Scientist: The target is a SnoaL-like domain-containing protein from Mycobacteriales, possibly just one domain of it: MSRVEDRLAIADLLTGWLHRDNGQWDELAALFHEDATISVTWFSGAARDFVAASRDHGAGNARNKHLIASPYVTFHGDRALAETNIMIVADSPEARLGCVSHARFFDRISRRDGVWRIEQRNAIYDIAAFTYPDGPVDVDPEALARHPREYAAFAYFLELTGSAVVVVQPTRGSDQEAAIKTTGHEWLRA

The starting design is a minibinder of 63 residues: GKLKIYFNVPSDATPAERKKAKKVQKLVAKRWLKQGKISEAEYQSLLDLIDEKNGRNVKKVIN

Structure prediction before any mutation:
């Protein structure tokens, strides 16, 4: 059966992550259902609290950009799962250090009252690396070693902007990724 | 510039996860002191806040 309009709506929902990059907080909030949740490196909780924290704490000292690929979408009724490759690019001019993080969003998405919005977003981390816009900068190898290689550079970078990764994050091939996908597929059929 | 601190810990974190989060929060604070990003007085104030929050969210602005 054709899902053309639904796929276009979901694609718009996912490319709407640019609202975070552009500081468009009302538009960012509108991507989520009121009771939605999000889990990313530096935040896990209600999506509305994520938007508030991003406005107050994440906008300041670093420049951020997200590149969003086309999602792989699986439908069941008014529910969908989307798995989407993302690339997070950031730098801190003050630290003369940047990073690139390749991750995936694994999203539970539902249609309520004819509108598709995100129910739950989980990030899964694949690869991270530093960038050196002003040439090489020494990094603390002990701080780097505290985190899995899949996001260590990104976690290190987050320290420079007043945040931290305090809970182990889902990585490529981990038990956490398997659990996210298993429970996501259970939710899809429920 | 201004340092806007936000250490988020999931509301459903286990006691073991909260203990580890508190330890990480203190390690990050200590690194900021060593890097000169915060003063000794600011560091002590931040440690007190981390202890008060006891493995939960920490929010603070340092100039």
């Amino acid at each position: 059966m054709s899902r053309v309009e639904d796929r276009l709506a979901i694609a718009d929902l996912l490319t709407g992550w640019l609202h975070r990059d552009n500081g468009q907080w009302d538009e960012l909030a509108a991507l989520f259902h009121e009771d939605a949740t999000i889990s990313v490196t530096w935040f896990s909780g209600a999506a509305r609290d994520f938007v508030a924290a991003s406005r107050d704490h994440g906008a300041g000292n670093a420049r951020n950009k997200h590149l969003i690929a086309s999602p792989y979408v699986t439908f069941h009724g008014d529910r969908a799962l989307a798995e989407t490759n993302i690339m997070i690019v950031a730098d801190s001019p003050e630290a003369r250090l940047g990073c690139v993080s390749h991750a995936r969003f694994f999203d539970r998405i539902s249609r309520r009252d004819g509108v598709w919005r995100i129910e739950q977003r989980n990030a899964i981390y694949d690869i991270a690396a530093f960038t050196y816009p002003d040439g090489p900068v020494d990094v603390d190898p002990e701080a780097l070693a505290r985190h899995p290689r899949e996001y260590a550079a990104f976690a290190y970078f987050l320290e420079l902007t007043g945040s931290a990764v305090v809970v182990v994050q889902p990585t490529r091939g981990s038990d956490q990724e398997a659990a996210i996908k298993t429970t996501g597929h259970e939710w899809l059929r429920a | 510039g201004k340092l806007k601190i936000y250490f988020n810990v999931p509301s459903d974190a286990t006691p073991a996860e909260r203990k580890k989060a508190k330890k990480v929060q203190k390690l990050v604070a200590k690194r900021w002191l060593k890097q000169g990003k915060i003063s000794e007085a600011e560091y002590q104030s931040l440690l007190d806040l981390i202890d008060e929050k006891n493995g939960r969210n920490v929010k603070k602005v340092i100039n």

Where does it sit?

Colleague: One side of the target site has the aromatic rings of Trp42, Phe43 and His57. The other has a helix ending around Glu159 and Leu160, followed by a loop from Gly162 to Val167. The binder meets these mainly with its first strand and first helix. All structures and outcomes here are computed rather than measured, so real binding may differ.

Scientist: The first trial puts alanine in place of Val24, in the binder's first helix. What happens?

Colleague: The predicted effect is negative. Alanine still touches the target's Val166, but probably covers it less fully than branched valine. New contacts elsewhere along the helix do not compensate, so the parent sequence, meaning the best design so far, stays unchanged.

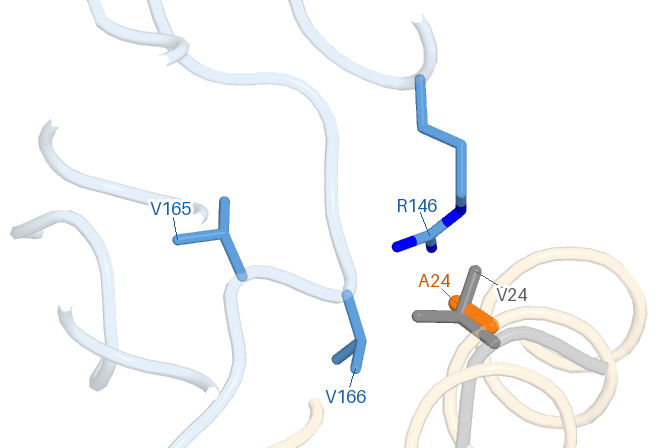
Alanine in place of Val24 near target Val166, with the old side chain gray, the new one orange and target residues blue. Throughout, dashed lines are the polar contacts of just the one model drawn; the text counts only contacts that most of the models share.

Scientist: What about leucine in place of Tyr6, on the first strand?

Colleague: That is expected to be a much weaker binder. Tyr6 lies against the target's Trp42, Phe43, Ala53 and His57 and forms a backbone hydrogen bond with Gly162. With leucine, the binder cannot be placed reliably, suggesting that hydrophobicity alone is not enough among these rings.

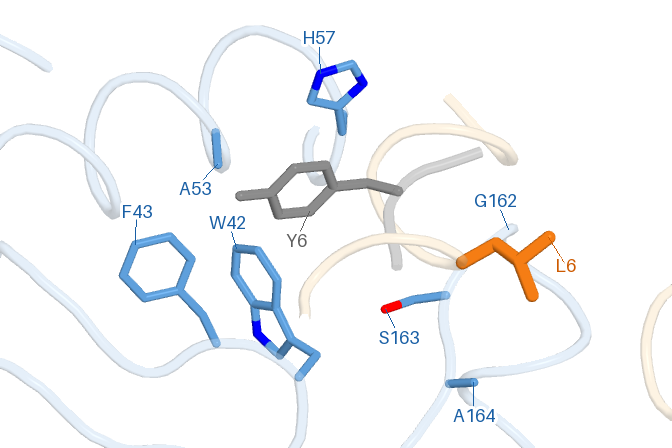
Leucine in place of Tyr6, overlaid on the parent's pose beside target Trp42, Phe43 and His57.

Scientist: And arginine in place of Trp32, in the first helix?

Colleague: The calculation strongly disfavors it. Tryptophan rests on the target's Glu159 and Gly162 and hydrogen bonds to the Glu159 backbone. The variant has no dependable binding position; perhaps a flexible, charged chain cannot replace the ring's packing.

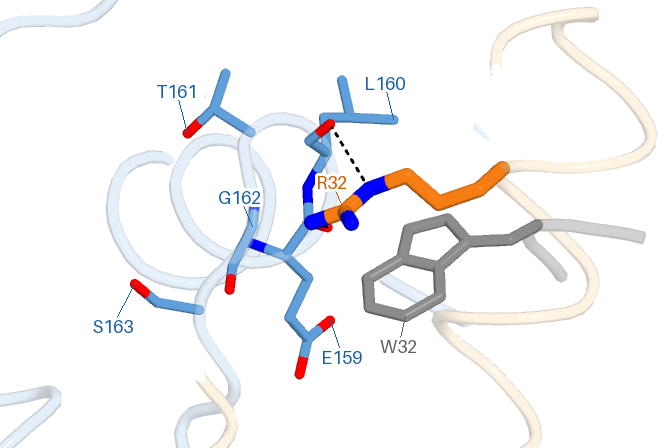
Arginine in place of Trp32, near target Glu159, Leu160 and Gly162.

Scientist: Next come arginine in place of Gly1, threonine in place of Leu3, tryptophan in place of Tyr6 and leucine in place of Arg31.

Colleague: Together they make a far poorer predicted binder, whose placement is uncertain. Gly1 and Leu3 only graze the target, so replacing Tyr6 or losing Arg31's salt bridge to target Glu159 seems the likelier cause, though neither is isolated.

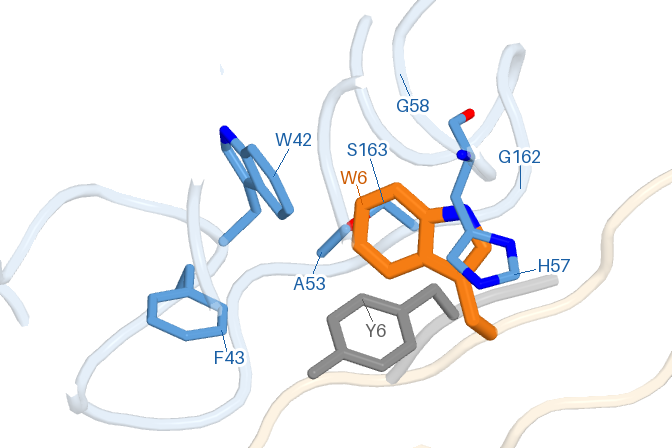
Tryptophan in place of Tyr6, overlaid on the parent's pose near target Trp42, Phe43 and His57.

Scientist: How about arginine in place of Lys4, serine in place of Asn8 and threonine in place of Val9?

Colleague: The predicted effect is strongly negative. On the strand, Arg4 gains a hydrogen bond to the backbone of target Asp56. In the following loop, Thr9 barely reaches the target, and Ser8 loses asparagine's hydrogen bond to the target's Ser44 backbone. Serine may be too short, but the other swaps could contribute.

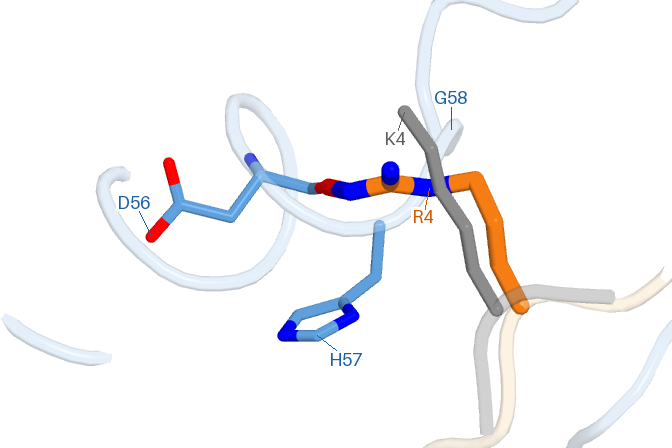
Arginine in place of Lys4, beside target Asp56 and His57.

Scientist: What does aspartate in place of Tyr6 do?

Colleague: It is computed to be highly unfavorable, and no reliable arrangement emerges. A small, charged group is probably a poor substitute for a ring lying against the target's Trp42 and Phe43, since burying a charge means stripping away its water.

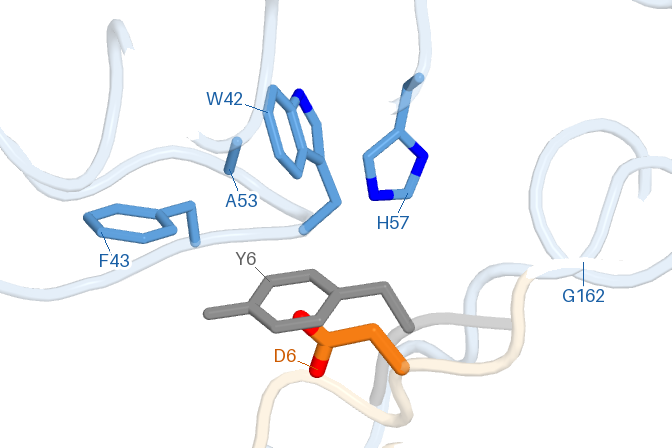
Aspartate in place of Tyr6, near target Trp42, Phe43 and His57.

Scientist: Suppose we have serine in place of Asn8, Pro10 and Asn63, plus isoleucine in place of Val28.

Colleague: A much weaker binder is expected, with contacts too uncertain to describe. In the parent sequence, Asn8 and Pro10 both meet the target's Ser44. Losing a hydrogen bond and proline's rigidity may loosen that loop, though the swaps cannot be separated.

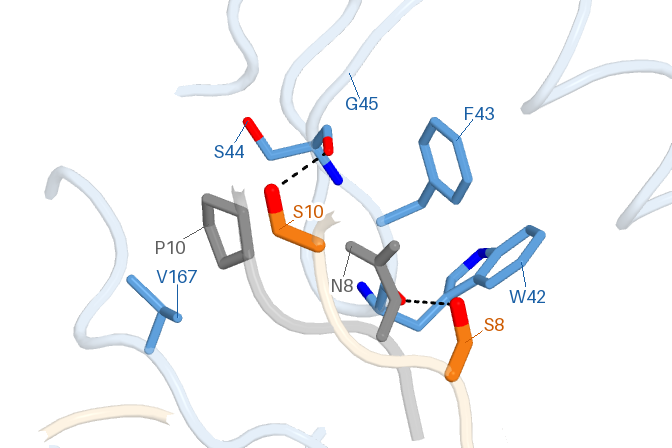
Serine in place of both Asn8 and Pro10, near target Phe43 and Ser44.

Scientist: And lysine in place of Tyr6, glutamate in place of Val9, alanine in place of Val28 and glutamate in place of Lys59?

Colleague: That set is heavily disfavored, and the binder finds no convincing position. It replaces both Tyr6 and Lys59 against the target's His57, and shrinks the side chain touching its Glu159. Given the single swaps, losing Tyr6 could be enough.

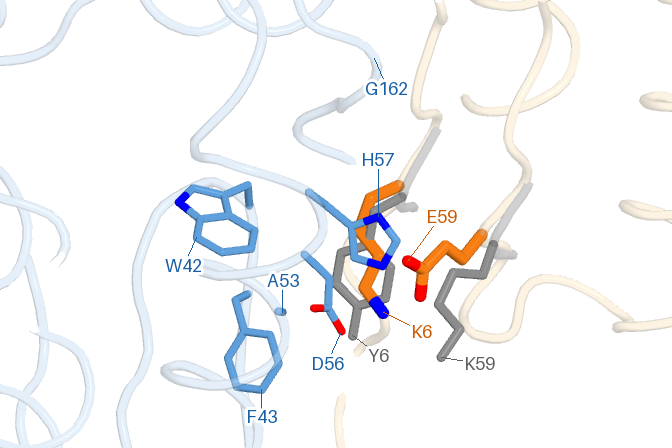
Lysine in place of Tyr6 and glutamate in place of Lys59, overlaid on the parent's pose near target Trp42 and His57.

Scientist: What about tyrosine in place of Ala21, in the first helix?

Colleague: This is a better predicted binder. Alanine touches only the target's Val166, whereas tyrosine also reaches Val167, plausibly covering more nonpolar surface. The binder's Val28 also gains contact with target Ala164. This becomes the parent sequence.

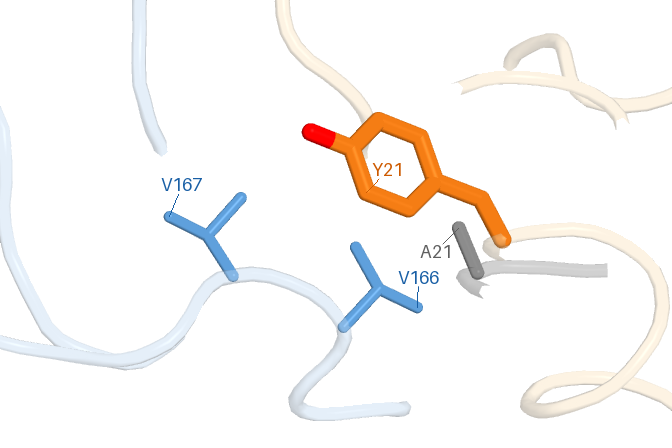
Tyrosine in place of Ala21, beside target Val166 and Val167.

Scientist: Then leucine in place of Lys37, in the loop after that helix?

Colleague: The swap is computed to be unfavorable and is dropped. Lysine lies against the target's Leu160, while leucine only brushes it. In this setting, lysine's longer carbon chain may reach better.

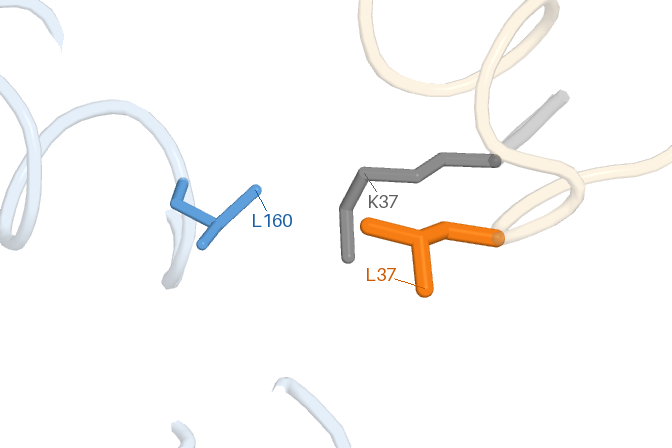
Leucine in place of Lys37, near target Leu160.

Scientist: Now take alanine in place of Tyr21, leucine in place of Trp32 and leucine in place of Lys37.

Colleague: The predicted effect is positive, and all three carry forward. Ala21 gives up target Val167. Leu32 trades tryptophan's hydrogen bond to target Glu159 for contact with Leu160, and Leu37 now meets the target's Glu94 and Leu160. The first strand gains contacts too. Since Leu37 alone is disfavored, removing the bulky tryptophan may let it settle differently, but only the combination earns the credit.

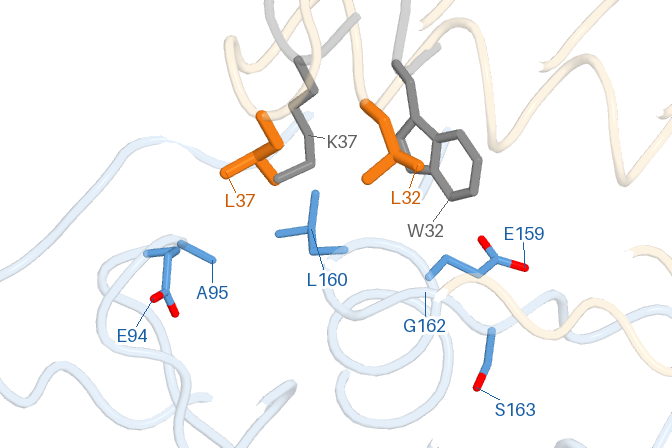
Leucine in place of both Trp32 and Lys37, near target Glu94, Glu159 and Leu160.

Scientist: What follows from arginine in place of Tyr6, threonine in place of Leu27 and proline in place of Leu32?

Colleague: A far poorer predicted binder. Arg6 keeps the backbone bond to target Gly162 but loses Phe43 and Ala53. Thr27 meets target Arg146, while Pro32 leaves Leu160, and the binder's Asn8 loses its hydrogen bond. Proline lacks the backbone hydrogen a helix uses, so distortion may add to the lost packing.

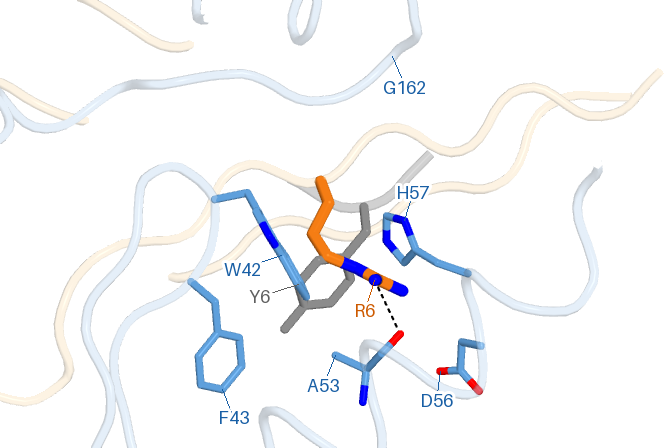
Arginine in place of Tyr6, near target Trp42, Phe43 and His57.

Scientist: And tyrosine in place of Leu32?

Colleague: The predicted effect is about neutral, so leucine stays. Tyrosine keeps contact with the target's Leu160 and hydrogen bonds to its Glu159 backbone. The binder's Tyr6, Gln35 and Leu37 each lose some packing, which may cancel the gain.

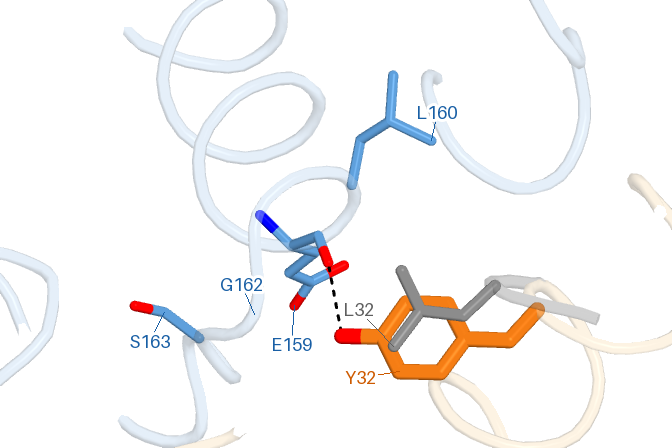
Tyrosine in place of Leu32, beside target Glu159 and Leu160.

Scientist: Next are threonine in place of Lys4, glutamate in place of Ser11, alanine in place of Lys22 and leucine in place of Arg31.

Colleague: This is expected to be a stronger binder, and becomes the parent sequence. Arg31 has a salt bridge to target Glu159 but sits near the target's positive Arg146. Leucine loses both the bridge and the repulsion, keeps packing against target Ala143, Tyr156 and Leu160, and adds Asp140. Thr4 preserves lysine's contacts, Ala22 makes no steady ones, and Glu11 approaches the like-charged target Asp49. Leu31 is therefore a plausible contributor, but is not isolated.

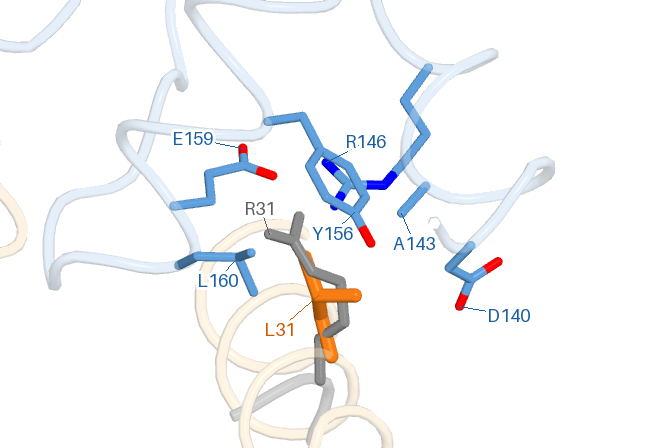
Leucine in place of Arg31, among target Ala143, Arg146, Tyr156 and Leu160.

Scientist: How do serine in place of Asn8, isoleucine in place of Val28 and lysine in place of Leu37 fare?

Colleague: They are disfavored by the calculation. Ile28 keeps valine's contacts, but Ser8 loses the bond to target Ser44, Lys37 loses target Ala95, and the binder's Leu31 leaves target Leu160. Looser contact from both binder loops may explain it.

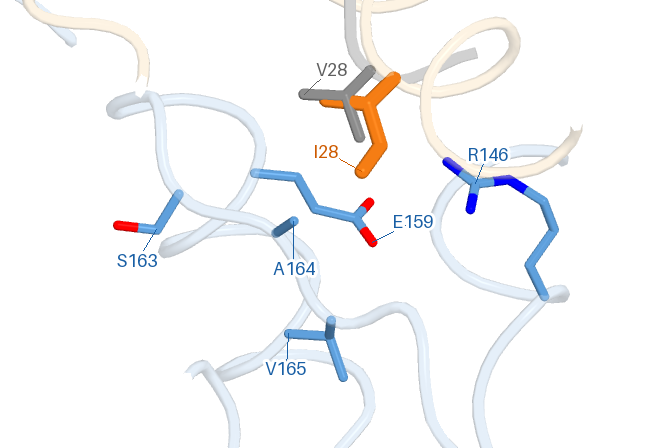
Isoleucine in place of Val28, near target Glu159 and Ala164.

Scientist: What about arginine in place of Leu31, histidine in place of Leu37 and arginine in place of Lys59?

Colleague: That is computed to be very unfavorable. Arg31 regains its salt bridge, along with its closeness to target Arg146. His37 loses target Leu160, and Arg59, on the second strand, leaves target His57. The salt bridge apparently cannot offset these changes.

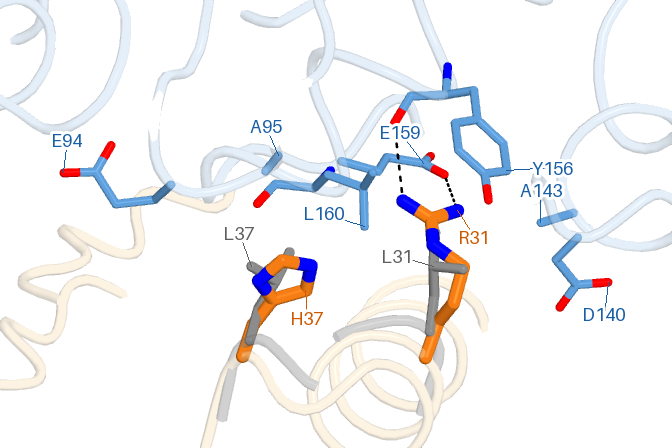
Arginine in place of Leu31 and histidine in place of Leu37, near target Ala95, Glu159 and Leu160.

Scientist: And leucine in place of both Tyr6 and Val24, with histidine in place of Leu27?

Colleague: The predicted effect is large and negative. Both helix positions keep their target partners, Val166 and Arg146. Leu6 retains its backbone bond and target His57 but loses Trp42 and Ala53, again suggesting that tyrosine's ring matters.

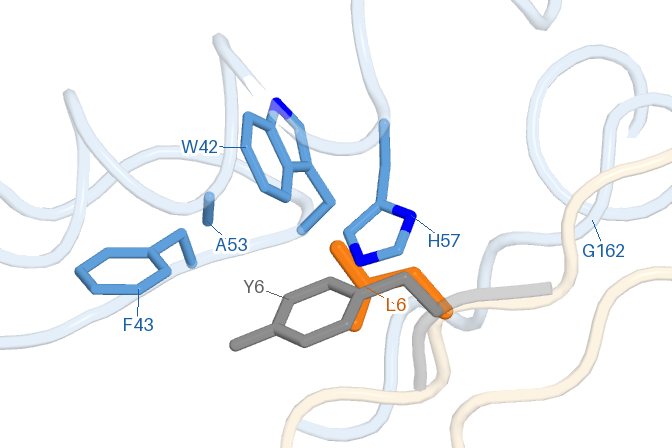
Leucine in place of Tyr6, near target Trp42, Ala53 and His57.

Scientist: Consider tyrosine in place of Thr4, serine in place of Asn8, aspartate in place of Glu11 and arginine in place of Leu27.

Colleague: It is expected to be a far weaker binder. None of the new residues holds a steady contact, so their predecessors' hydrogen bonds to target Asn61 and Ser44 disappear. Arg27 might be repelled by target Arg146, but the contacts do not identify a single cause.

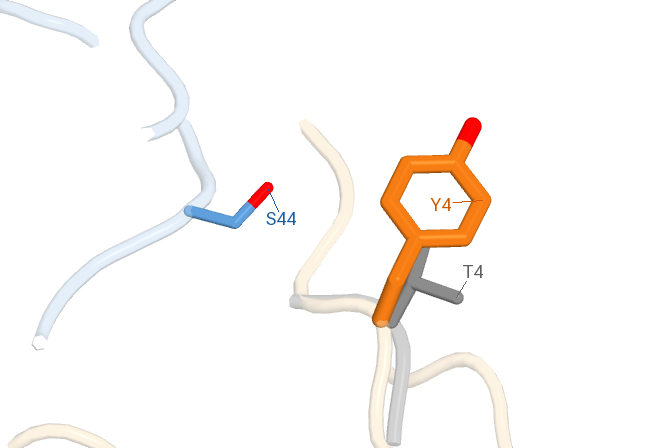
Tyrosine in place of Thr4, with the parent overlaid on the new pose and target Ser44 drawn.

Scientist: Which design comes out best overall?

Colleague: The one carrying Thr4, Glu11, Ala22, Leu31, Leu32 and Leu37. It is a far better predicted binder than the start, with a confidently modelled interface: GKLTIYFNVPEDATPAERKKAAKVQKLVAKLLLKQGLISEAEYQSLLDLIDEKNGRNVKKVIN

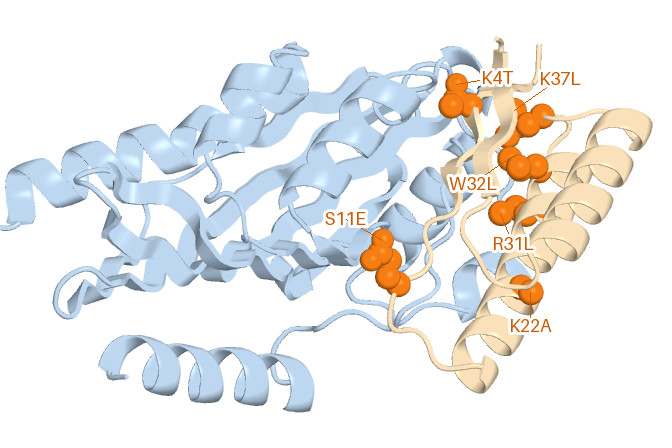
The final complex, with the target pale blue, the binder pale orange and side chains that differ from the start as orange spheres.

Scientist: So what does this target want from a binder?

Colleague: The predictions favor a strand whose backbone hydrogen bonds to the target's Gly162 and Asn61, presenting Tyr6 to the target's Trp42, Ala53 and His57. They also favor keeping the binder's Asn8 for its bond to target Ser44, although serine appears there only alongside other swaps.

Along the binder's helix and the next loop, they favor nonpolar side chains: Val24 against target Val166, and leucines at 31, 32 and 37 around target Leu160. Those leucines arrive in combinations, and Leu37 depends on its surroundings. Tyrosine is tolerated at 32 and helps at 21 in the starting design.

What the predictions discourage is replacing Tyr6 with an aliphatic or charged residue, shrinking Val24, or putting arginine at 32. Less certainly, they argue against proline in the helix and positive charge near the target's Arg146.